How does a small helical protein hold on to a surface of β-strands and loops where greasy side chains lie next to arginines and glutamines? It has to cover nonpolar groups without stranding polar ones away from water or a partner. That is the problem posed by this T9SS type A sorting domain-containing protein from Calditrichota.

The target sequence is: MTGVGWAAQNQIFSAADHSLPALQQNQPNPFKYSTRIEYQLPGTNQVILKIYNILGQEIKTLVNEIQNEGIYTVEWDGTDWQGSEVAGGIYFCRLHTGDLVQTRRIILLK

The starting design, a 70-residue minibinder, is: DEEEEELSEMVKEFSLKDFEEIRNDAMEEMGGVSDEMSEAEFDRFVRLLRKRGREVRKEVRARRGGKAQQ

Predicted starting complex, target first:
């Protein structure tokens, strides 16, 4: 989405609300040890970033604070809120900021 | 409480292929999902994931010879 194209590059702002947060696909994905989750905020807002397992059980909250406009990177090491390793599988990462939410699929390999 | 334990045990029974099947089936039943699911949409998606998970678990257990438990 950072590439240049005719209207596509300019139009990603027009086709969607160009003030929308951009939650990126985590890298690496799949991952074994840790993965980086990057997102962009267009302005100051409360930010909540959580990990859920495939059945929607909450595993961990990675971010819960007010953050200013900017680009953020957060790591997840495949542990739950108690610090215990979780099973390999499919997880969801959800970003809440303001009235907007975005979701990415994360794959943990064991 | 009892449901939470059941779900946690259920997750342990699945392979990665099972997880992908569960997700794909739930997405199809919703008519697709977007990266921008609302909280209500995510709640519905979770309900479908759990429904499909229970169905897949029954299939897995049936393939192991009826009553055999993992």
């Amino acid at each position: 989405m950072t590439g240049v194209g005719w209207a596509a590059q300019n139009q990603i702002f027009s086709a969607a609300d160009h003030s929308l947060p951009a939650l990126q696909q985590n890298q690496p994905n799949p991952f074994k040890y840790s993965t980086r989750i990057e997102y962009q905020l267009p302005g100051t807002n409360q930010v909540i970033l959580k990990i859920y397992n495939i059945l929607g059980q909450e595993i961990k909250t990675l971010v819960n604070e007010i953050q200013n406009e900017g680009i953020y990177t957060v790591e997840w090491d495949g542990t739950d809120w108690q610090g215990s390793e979780v099973a390999g599988g499919i997880y969801f990462c959800r970003l809440h900021t303001g009235d907007l939410v975005q979701t990415r699929r994360i794959i943990l390999l064991k | 409480d009892e449901e939470e334990e059941e779900l946690s045990e259920m997750v342990k029974e699945f392979s990665l292929k099972d997880f992908e099947e569960i997700r794909n089936d739930a997405m199809e039943e919703m008519g697709g999902v977007s990266d921008e699911m609302s909280e209500a949409e995510f709640d519905r998606f979770v309900r479908l994931l759990r429904k499909r998970g229970r169905e897949v678990r029954k299939e897995v257990r049936a393939r192991r010879g009826g009553k055999a438990q993992q």

All structures and effects on binding described here come from computer prediction, not from experiments. Each round makes substitutions in the binder and compares the result with the template, meaning the best design up to that point.

Round 1 tries F42Q, and the result is a far poorer predicted binder. In the template, F42 on helix 3 rests against target Y52 and R94, while the glutamine variant has no reliable docked position. A flat ring can cover both a tyrosine and the long stem of an arginine, and a smaller, polar amide probably cannot replace it.

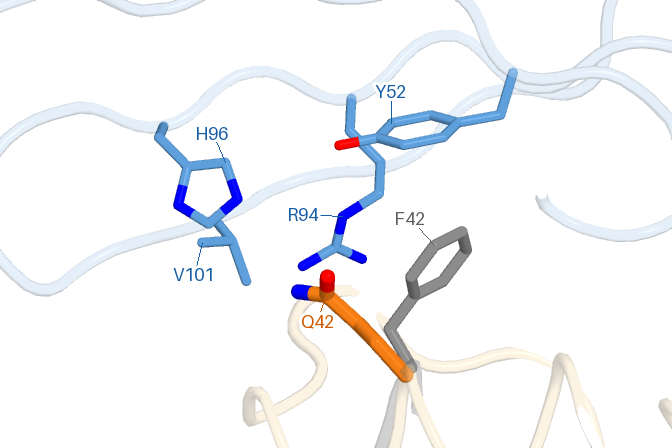
F42Q overlaid on the template's pose near target Y52, R94, H96 and V101, with the old side chain gray, the new one orange and target residues blue. Throughout, dashed lines are the polar contacts of just the one model drawn; the discussion ignores those that don't recur across predictions.

Round 2 combines F19L and E20Q on helix 2 and comes out far behind in the prediction. F19 normally covers target I54, G89 and I90, with E20 also against I90. The model cannot place the variant with confidence. Leucine may fill the ring's space badly, but the two effects cannot be separated.

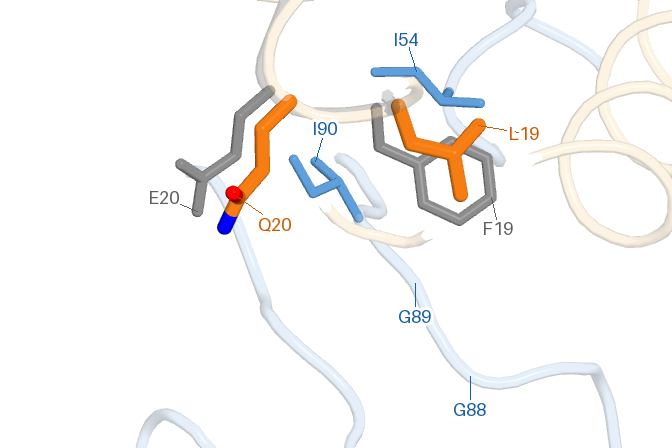
F19L and E20Q overlaid on the template's pose near target I54, G88, G89 and I90.

With L7H and M10Q in round 3, the design is much less likely to bind, by the model. Both original helix 1 residues lie against target L55, and L7 also meets target Q57. No dependable complex emerges, plausibly because the exposed target leucine is now offered two polar neighbours.

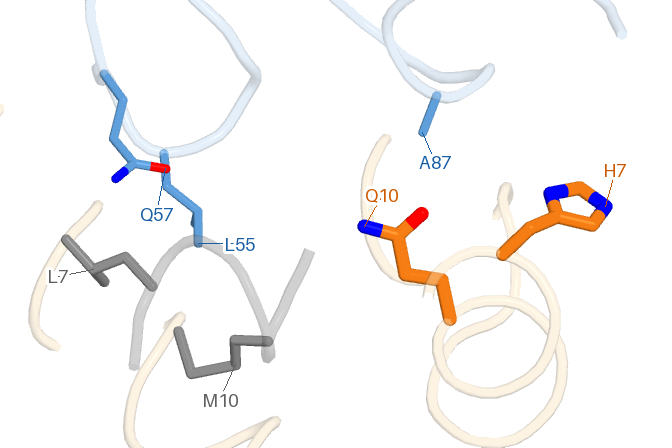
L7H and M10Q overlaid on the template's pose near target L55, Q57 and A87.

Round 4 pairs E36Q with E39W, giving a much poorer predicted binder. The template's loop residue E36 only grazes target V101 and Q102, and E39 on helix 3 leans on target H96. The variant's placement is uncertain. Losing two acids near target arginines could matter, as could the bulk of tryptophan.

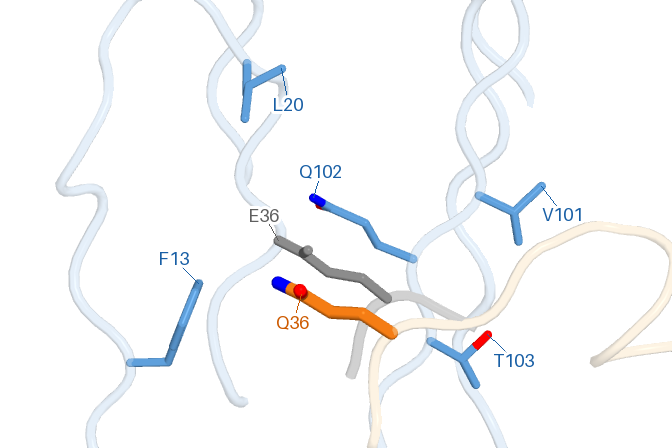
E36Q with target F13, L20, V101, Q102 and T103.

In round 5, L7Q alone falls far behind in the prediction. Leucine's fit against target L55 and Q57 gives way to no trustworthy arrangement at all. So a change at position 7 is enough to undo the modelled complex, presumably because an amide makes poor cover for target L55.

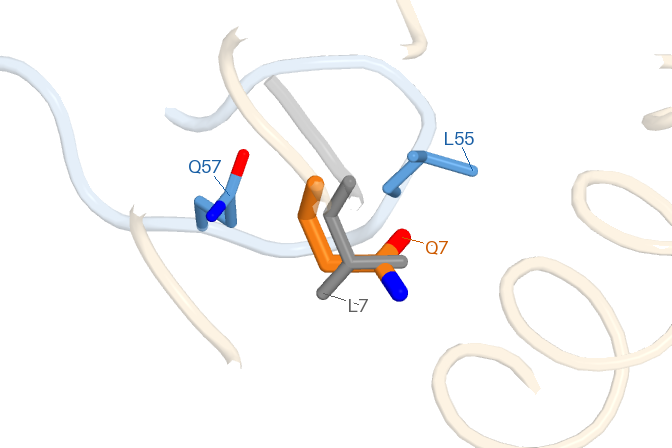
L7Q beside target L55 and Q57.

Round 6 introduces L49I and R50H on helix 3, and binding becomes far less likely, by the model. L49 sits against target I54 and F92, and R50 hydrogen-bonds to the backbone of target L55. The variant finds no settled pose. Isoleucine branches closer to the backbone than leucine, and histidine lacks arginine's reach, so either could be responsible.

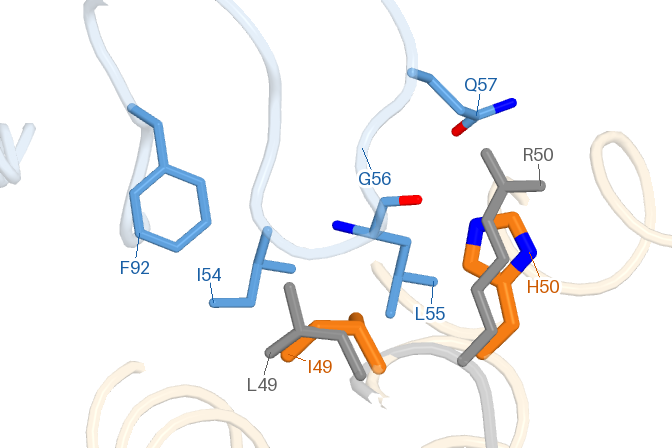
L49I and R50H overlaid on the template's pose near target I54, L55, G56, Q57 and F92.

Round 7 brings E4D and R23L, which make a better predicted binder and become part of the template. On helix 1, D4 keeps the backbone hydrogen bond to target Q57 but drops a second one that E4 made. On helix 2, R23 lay against target I54, F92 and R105, putting two positive charges close together. L23 meets target I90, F92 and R105 without that repulsion. This is the likelier source of the gain, although the substitutions are not tested separately.

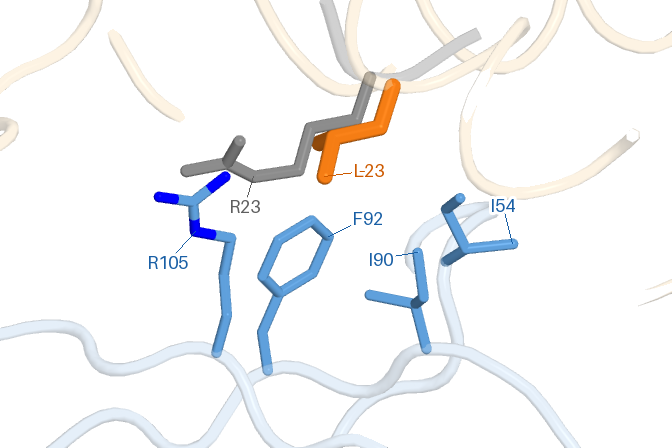
R23L among target I54, I90, F92 and R105.

F42W, in round 8, comes out ahead in the prediction and is carried forward. Tryptophan touches the same target residues as the phenylalanine it replaces, Y52, F92 and R94, and its larger ring probably covers them more fully. Elsewhere, binder S8 gains a backbone hydrogen bond to target Q57, L23 reaches target I54 and E36 hydrogen-bonds to target Q102, while M10 leaves target L55.

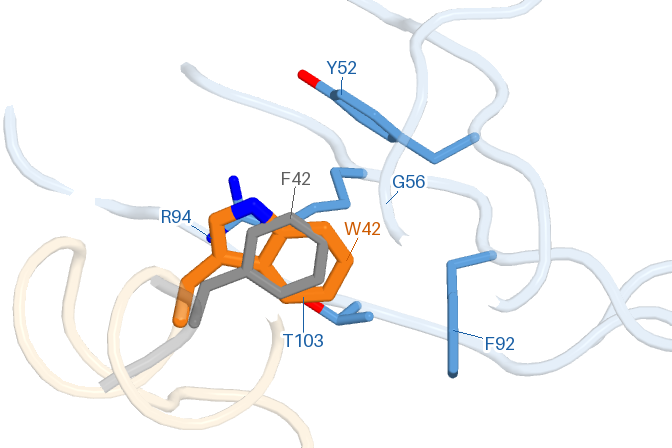
F42W with target Y52, G56, F92, R94 and T103.

Round 9 tests E36F with G53I, and the design is a far poorer predicted binder. Phenylalanine cannot make E36's hydrogen bond to target Q102. G53 on helix 3 just brushes target L55, and there may be no room for a branched side chain there. With no credible docking to inspect, both explanations remain guesses.

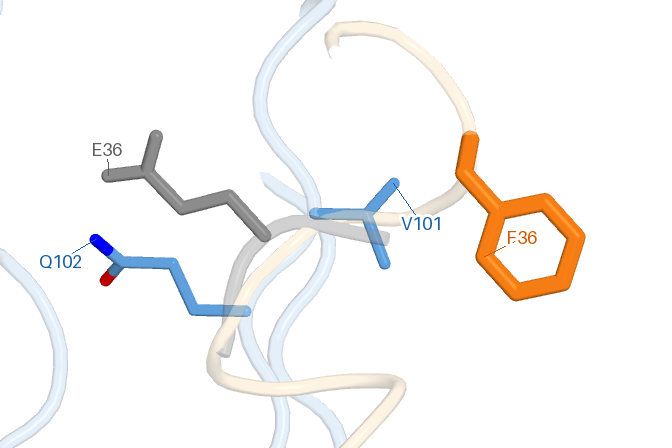
E36F overlaid on the template's pose near target V101 and Q102.

In round 10, L23E and E39D finish about level in the prediction, so the template stays. E23 still touches target I54 and I90, loses F92, and adds a salt bridge to target R105 and a hydrogen bond to target W6. D39 keeps the salt bridge E39 has with target R94 and adds a hydrogen bond to target H96. Binder M10 regains target L55, and M27 and V33 pick up target G5 and A7, but L49 loses target F92. The new contacts may simply offset the weaker cover of F92.

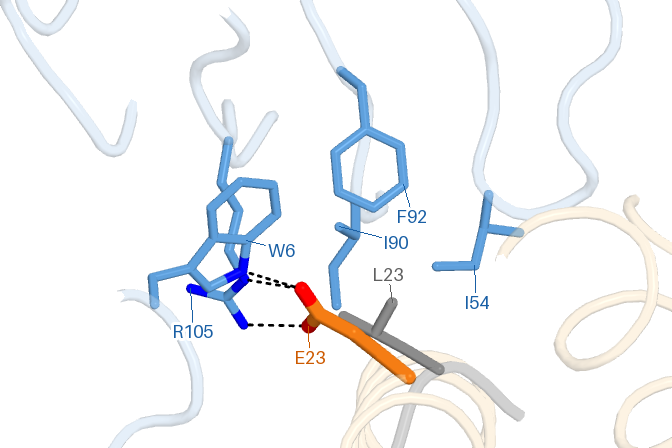
L23E with target W6, I54, I90, F92 and R105.

Round 11, E20T with D35H, is about as likely to bind as the template, by the model, and is not kept. Position 20 hardly reaches target I90 either way. In the loop, H35 preserves D35's backbone-to-backbone hydrogen bond with target T103, and replaces the salt bridge to target R104 with a hydrogen bond and packing. A negative charge seems dispensable here.

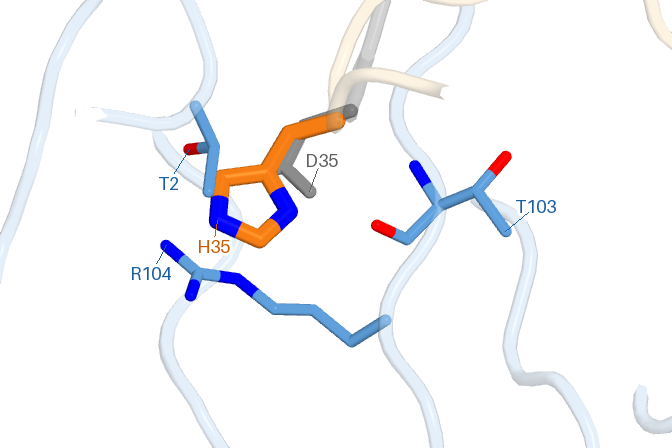
D35H near target T2, T103 and R104.

Round 12 puts F45K and L49F into helix 3, and the pair lands far behind in the prediction. Both original residues press on target F92, with L49 also on target I54, and the model offers no convincing complex for the variant. A charge beside an aromatic ring and extra bulk at position 49 are both plausible causes.

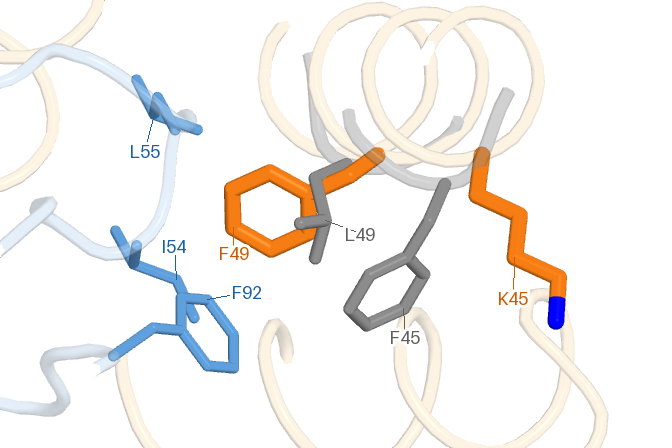
F45K and L49F overlaid on the template's pose near target I54, L55 and F92.

For round 13 the substitutions are F19M and E39D, and this better predicted binder becomes the template. M19 covers target I54, G89 and I90, as F19 did. D39 again keeps the salt bridge to target R94 and adds the hydrogen bond to target H96. Binder M10 and F14 gain target L55 and V11 gains target I54, while L23 loses target I54 and E36 its bond to target Q102. Flexible methionine may let the neighbouring residues settle closer, but the credit belongs to the pair.

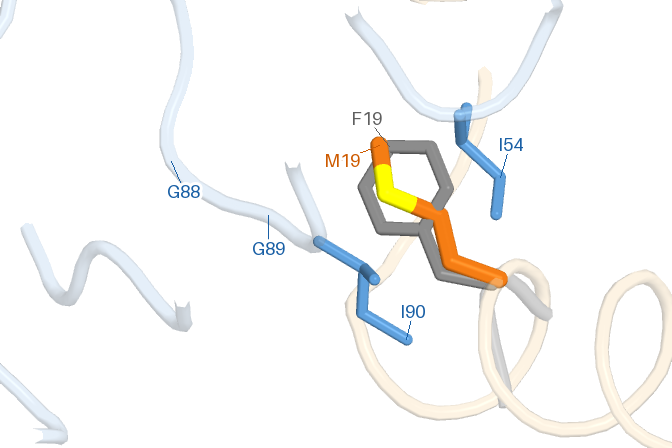
F19M against target I54, G88, G89 and I90.

Round 14 makes S8A and L23R, leaving the design much less likely to bind, by the model. Alanine removes the hydroxyl from S8, which hydrogen-bonds to target Q57 through both side chain and backbone. Arginine replaces a leucine lying on target I90 and F92, and presumably restores the repulsion with target R105. No binding mode is predicted with confidence.

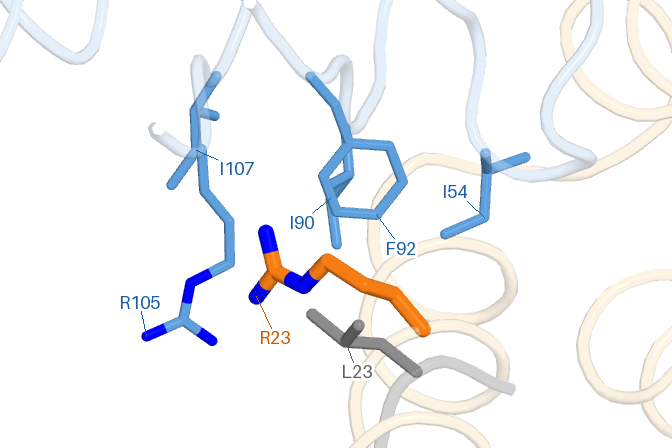
L23R overlaid on the template's pose near target I54, I90, F92, R105 and I107.

E20D and G53H, in round 15, give a far poorer predicted binder. The original residues only skim target I90 and L55 respectively, so lost contacts hardly explain why the variant cannot be docked reliably. Both larger residues tried at position 53 accompany steep drops, which suggests crowding, though neither is tested alone.

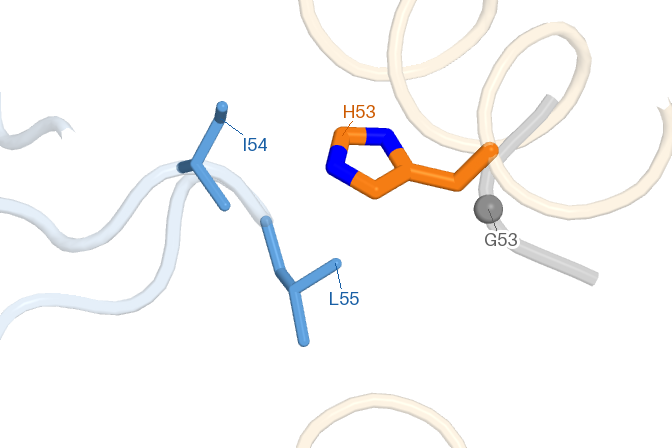
G53H near target I54 and L55.

Round 16 tries L7S with M19V and comes out behind in the prediction. S7 still touches target L55 and Q57, and V19 still touches target I54, G89 and I90. However, binder V11 loses target I54 and L16 loses target I90. The shorter side chains probably cover the same surface less completely.

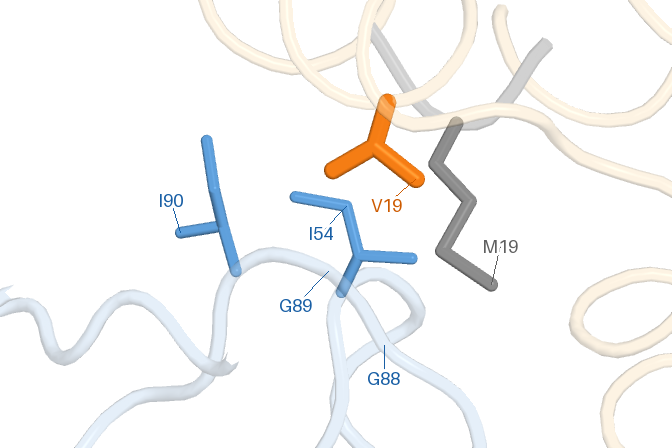
M19V beside target I54, G88, G89 and I90.

In round 17, M37K and R50N make binding less likely, by the model. Loop residue M37 has only glancing contact with target R94, V101 and T103, whereas K37 makes a backbone hydrogen bond to R94. N50 keeps the hydrogen bond to target L55's backbone but loses R50's packing against that residue. The cost may lie in that lost packing, or in bringing a positive charge near target R94.

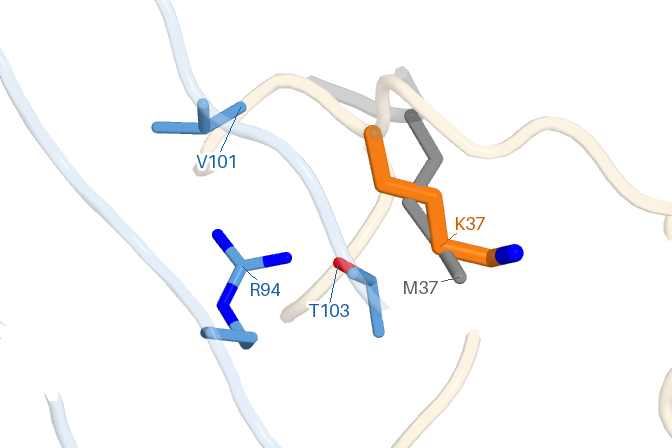
M37K near target R94, V101 and T103.

Round 18 joins L7I to F45E, for a poorer predicted binder. I7 retains the contacts with target L55 and Q57, but E45 makes no lasting contact where F45 lay against target F92. Binder S8 also loses its backbone hydrogen bond to target Q57, while E36 regains its bond to target Q102. Uncovering F92 is the most obvious suspect, though I7 may contribute.

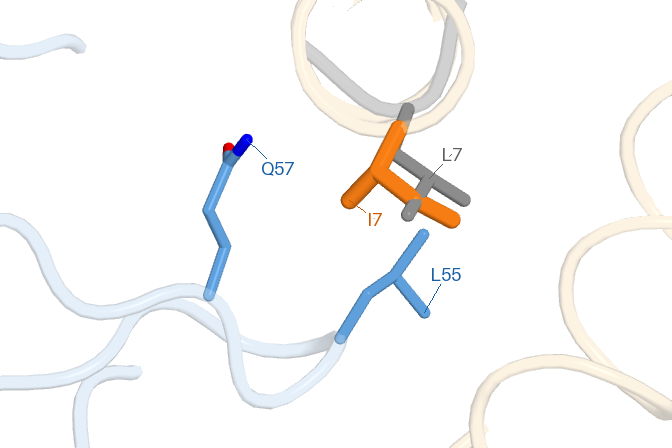
L7I beside target L55 and Q57.

In round 19, L49V drops far behind in the prediction. Leucine spans target I54 and F92, and with valine the model no longer commits to a pose. Since the variants carrying isoleucine or phenylalanine here also fare very badly, the position seems to need leucine's particular length and shape, beyond mere hydrophobicity.

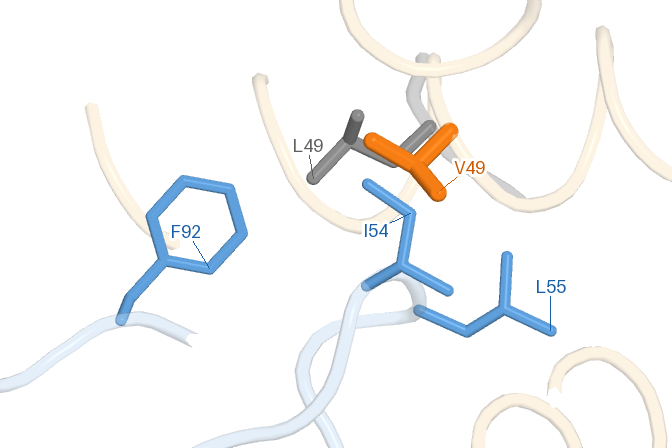
L49V overlaid on the template's pose near target I54, L55 and F92.

The best design overall is the one from round 13, carrying E4D, F19M, R23L, E39D and F42W. It is a far better predicted binder than the starting design, and its interface is modelled with confidence.

Its sequence is: DEEDEELSEMVKEFSLKDMEEILNDAMEEMGGVSDEMSDAEWDRFVRLLRKRGREVRKEVRARRGGKAQQ

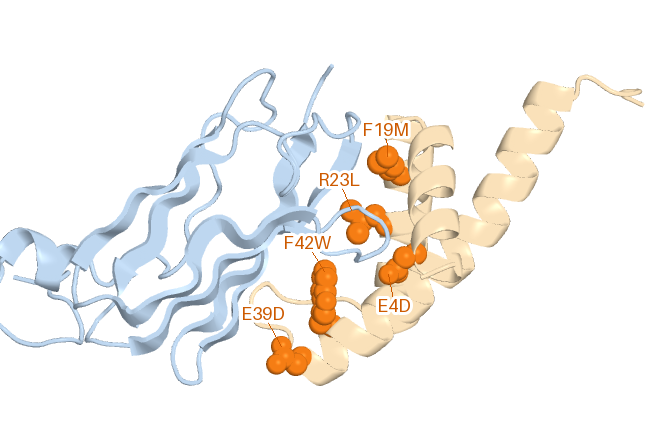
The whole final complex, with the target pale blue, the binder pale orange and side chains that differ from the start as orange spheres.

What the predictions favor against this target is well-fitted nonpolar cover over its I54, L55, I90 and F92. On the binder, that means leucine at 7 and 49, supported by M10, V11, F14 and L16, with methionine at 19 and phenylalanine at 45. Position 42 does best with a large aromatic, tryptophan, spanning target Y52, F92 and R94. Position 23, near target R105, suits leucine and may tolerate glutamate.

Around that core, the predictions favor polar partners: binder D4 and S8 for target Q57, D39 for target R94 and H96, and R50 for the backbone of target L55. Binder position 35 pairs its backbone with target T103 and appears to accept either aspartate or histidine.

The clearest things to avoid, each tested singly, are glutamine at binder position 7 or 42 and valine at 49. Paired substitutions also argue, less firmly, against positive charge at 23 or 37, either charge at 45, and bulk at 53.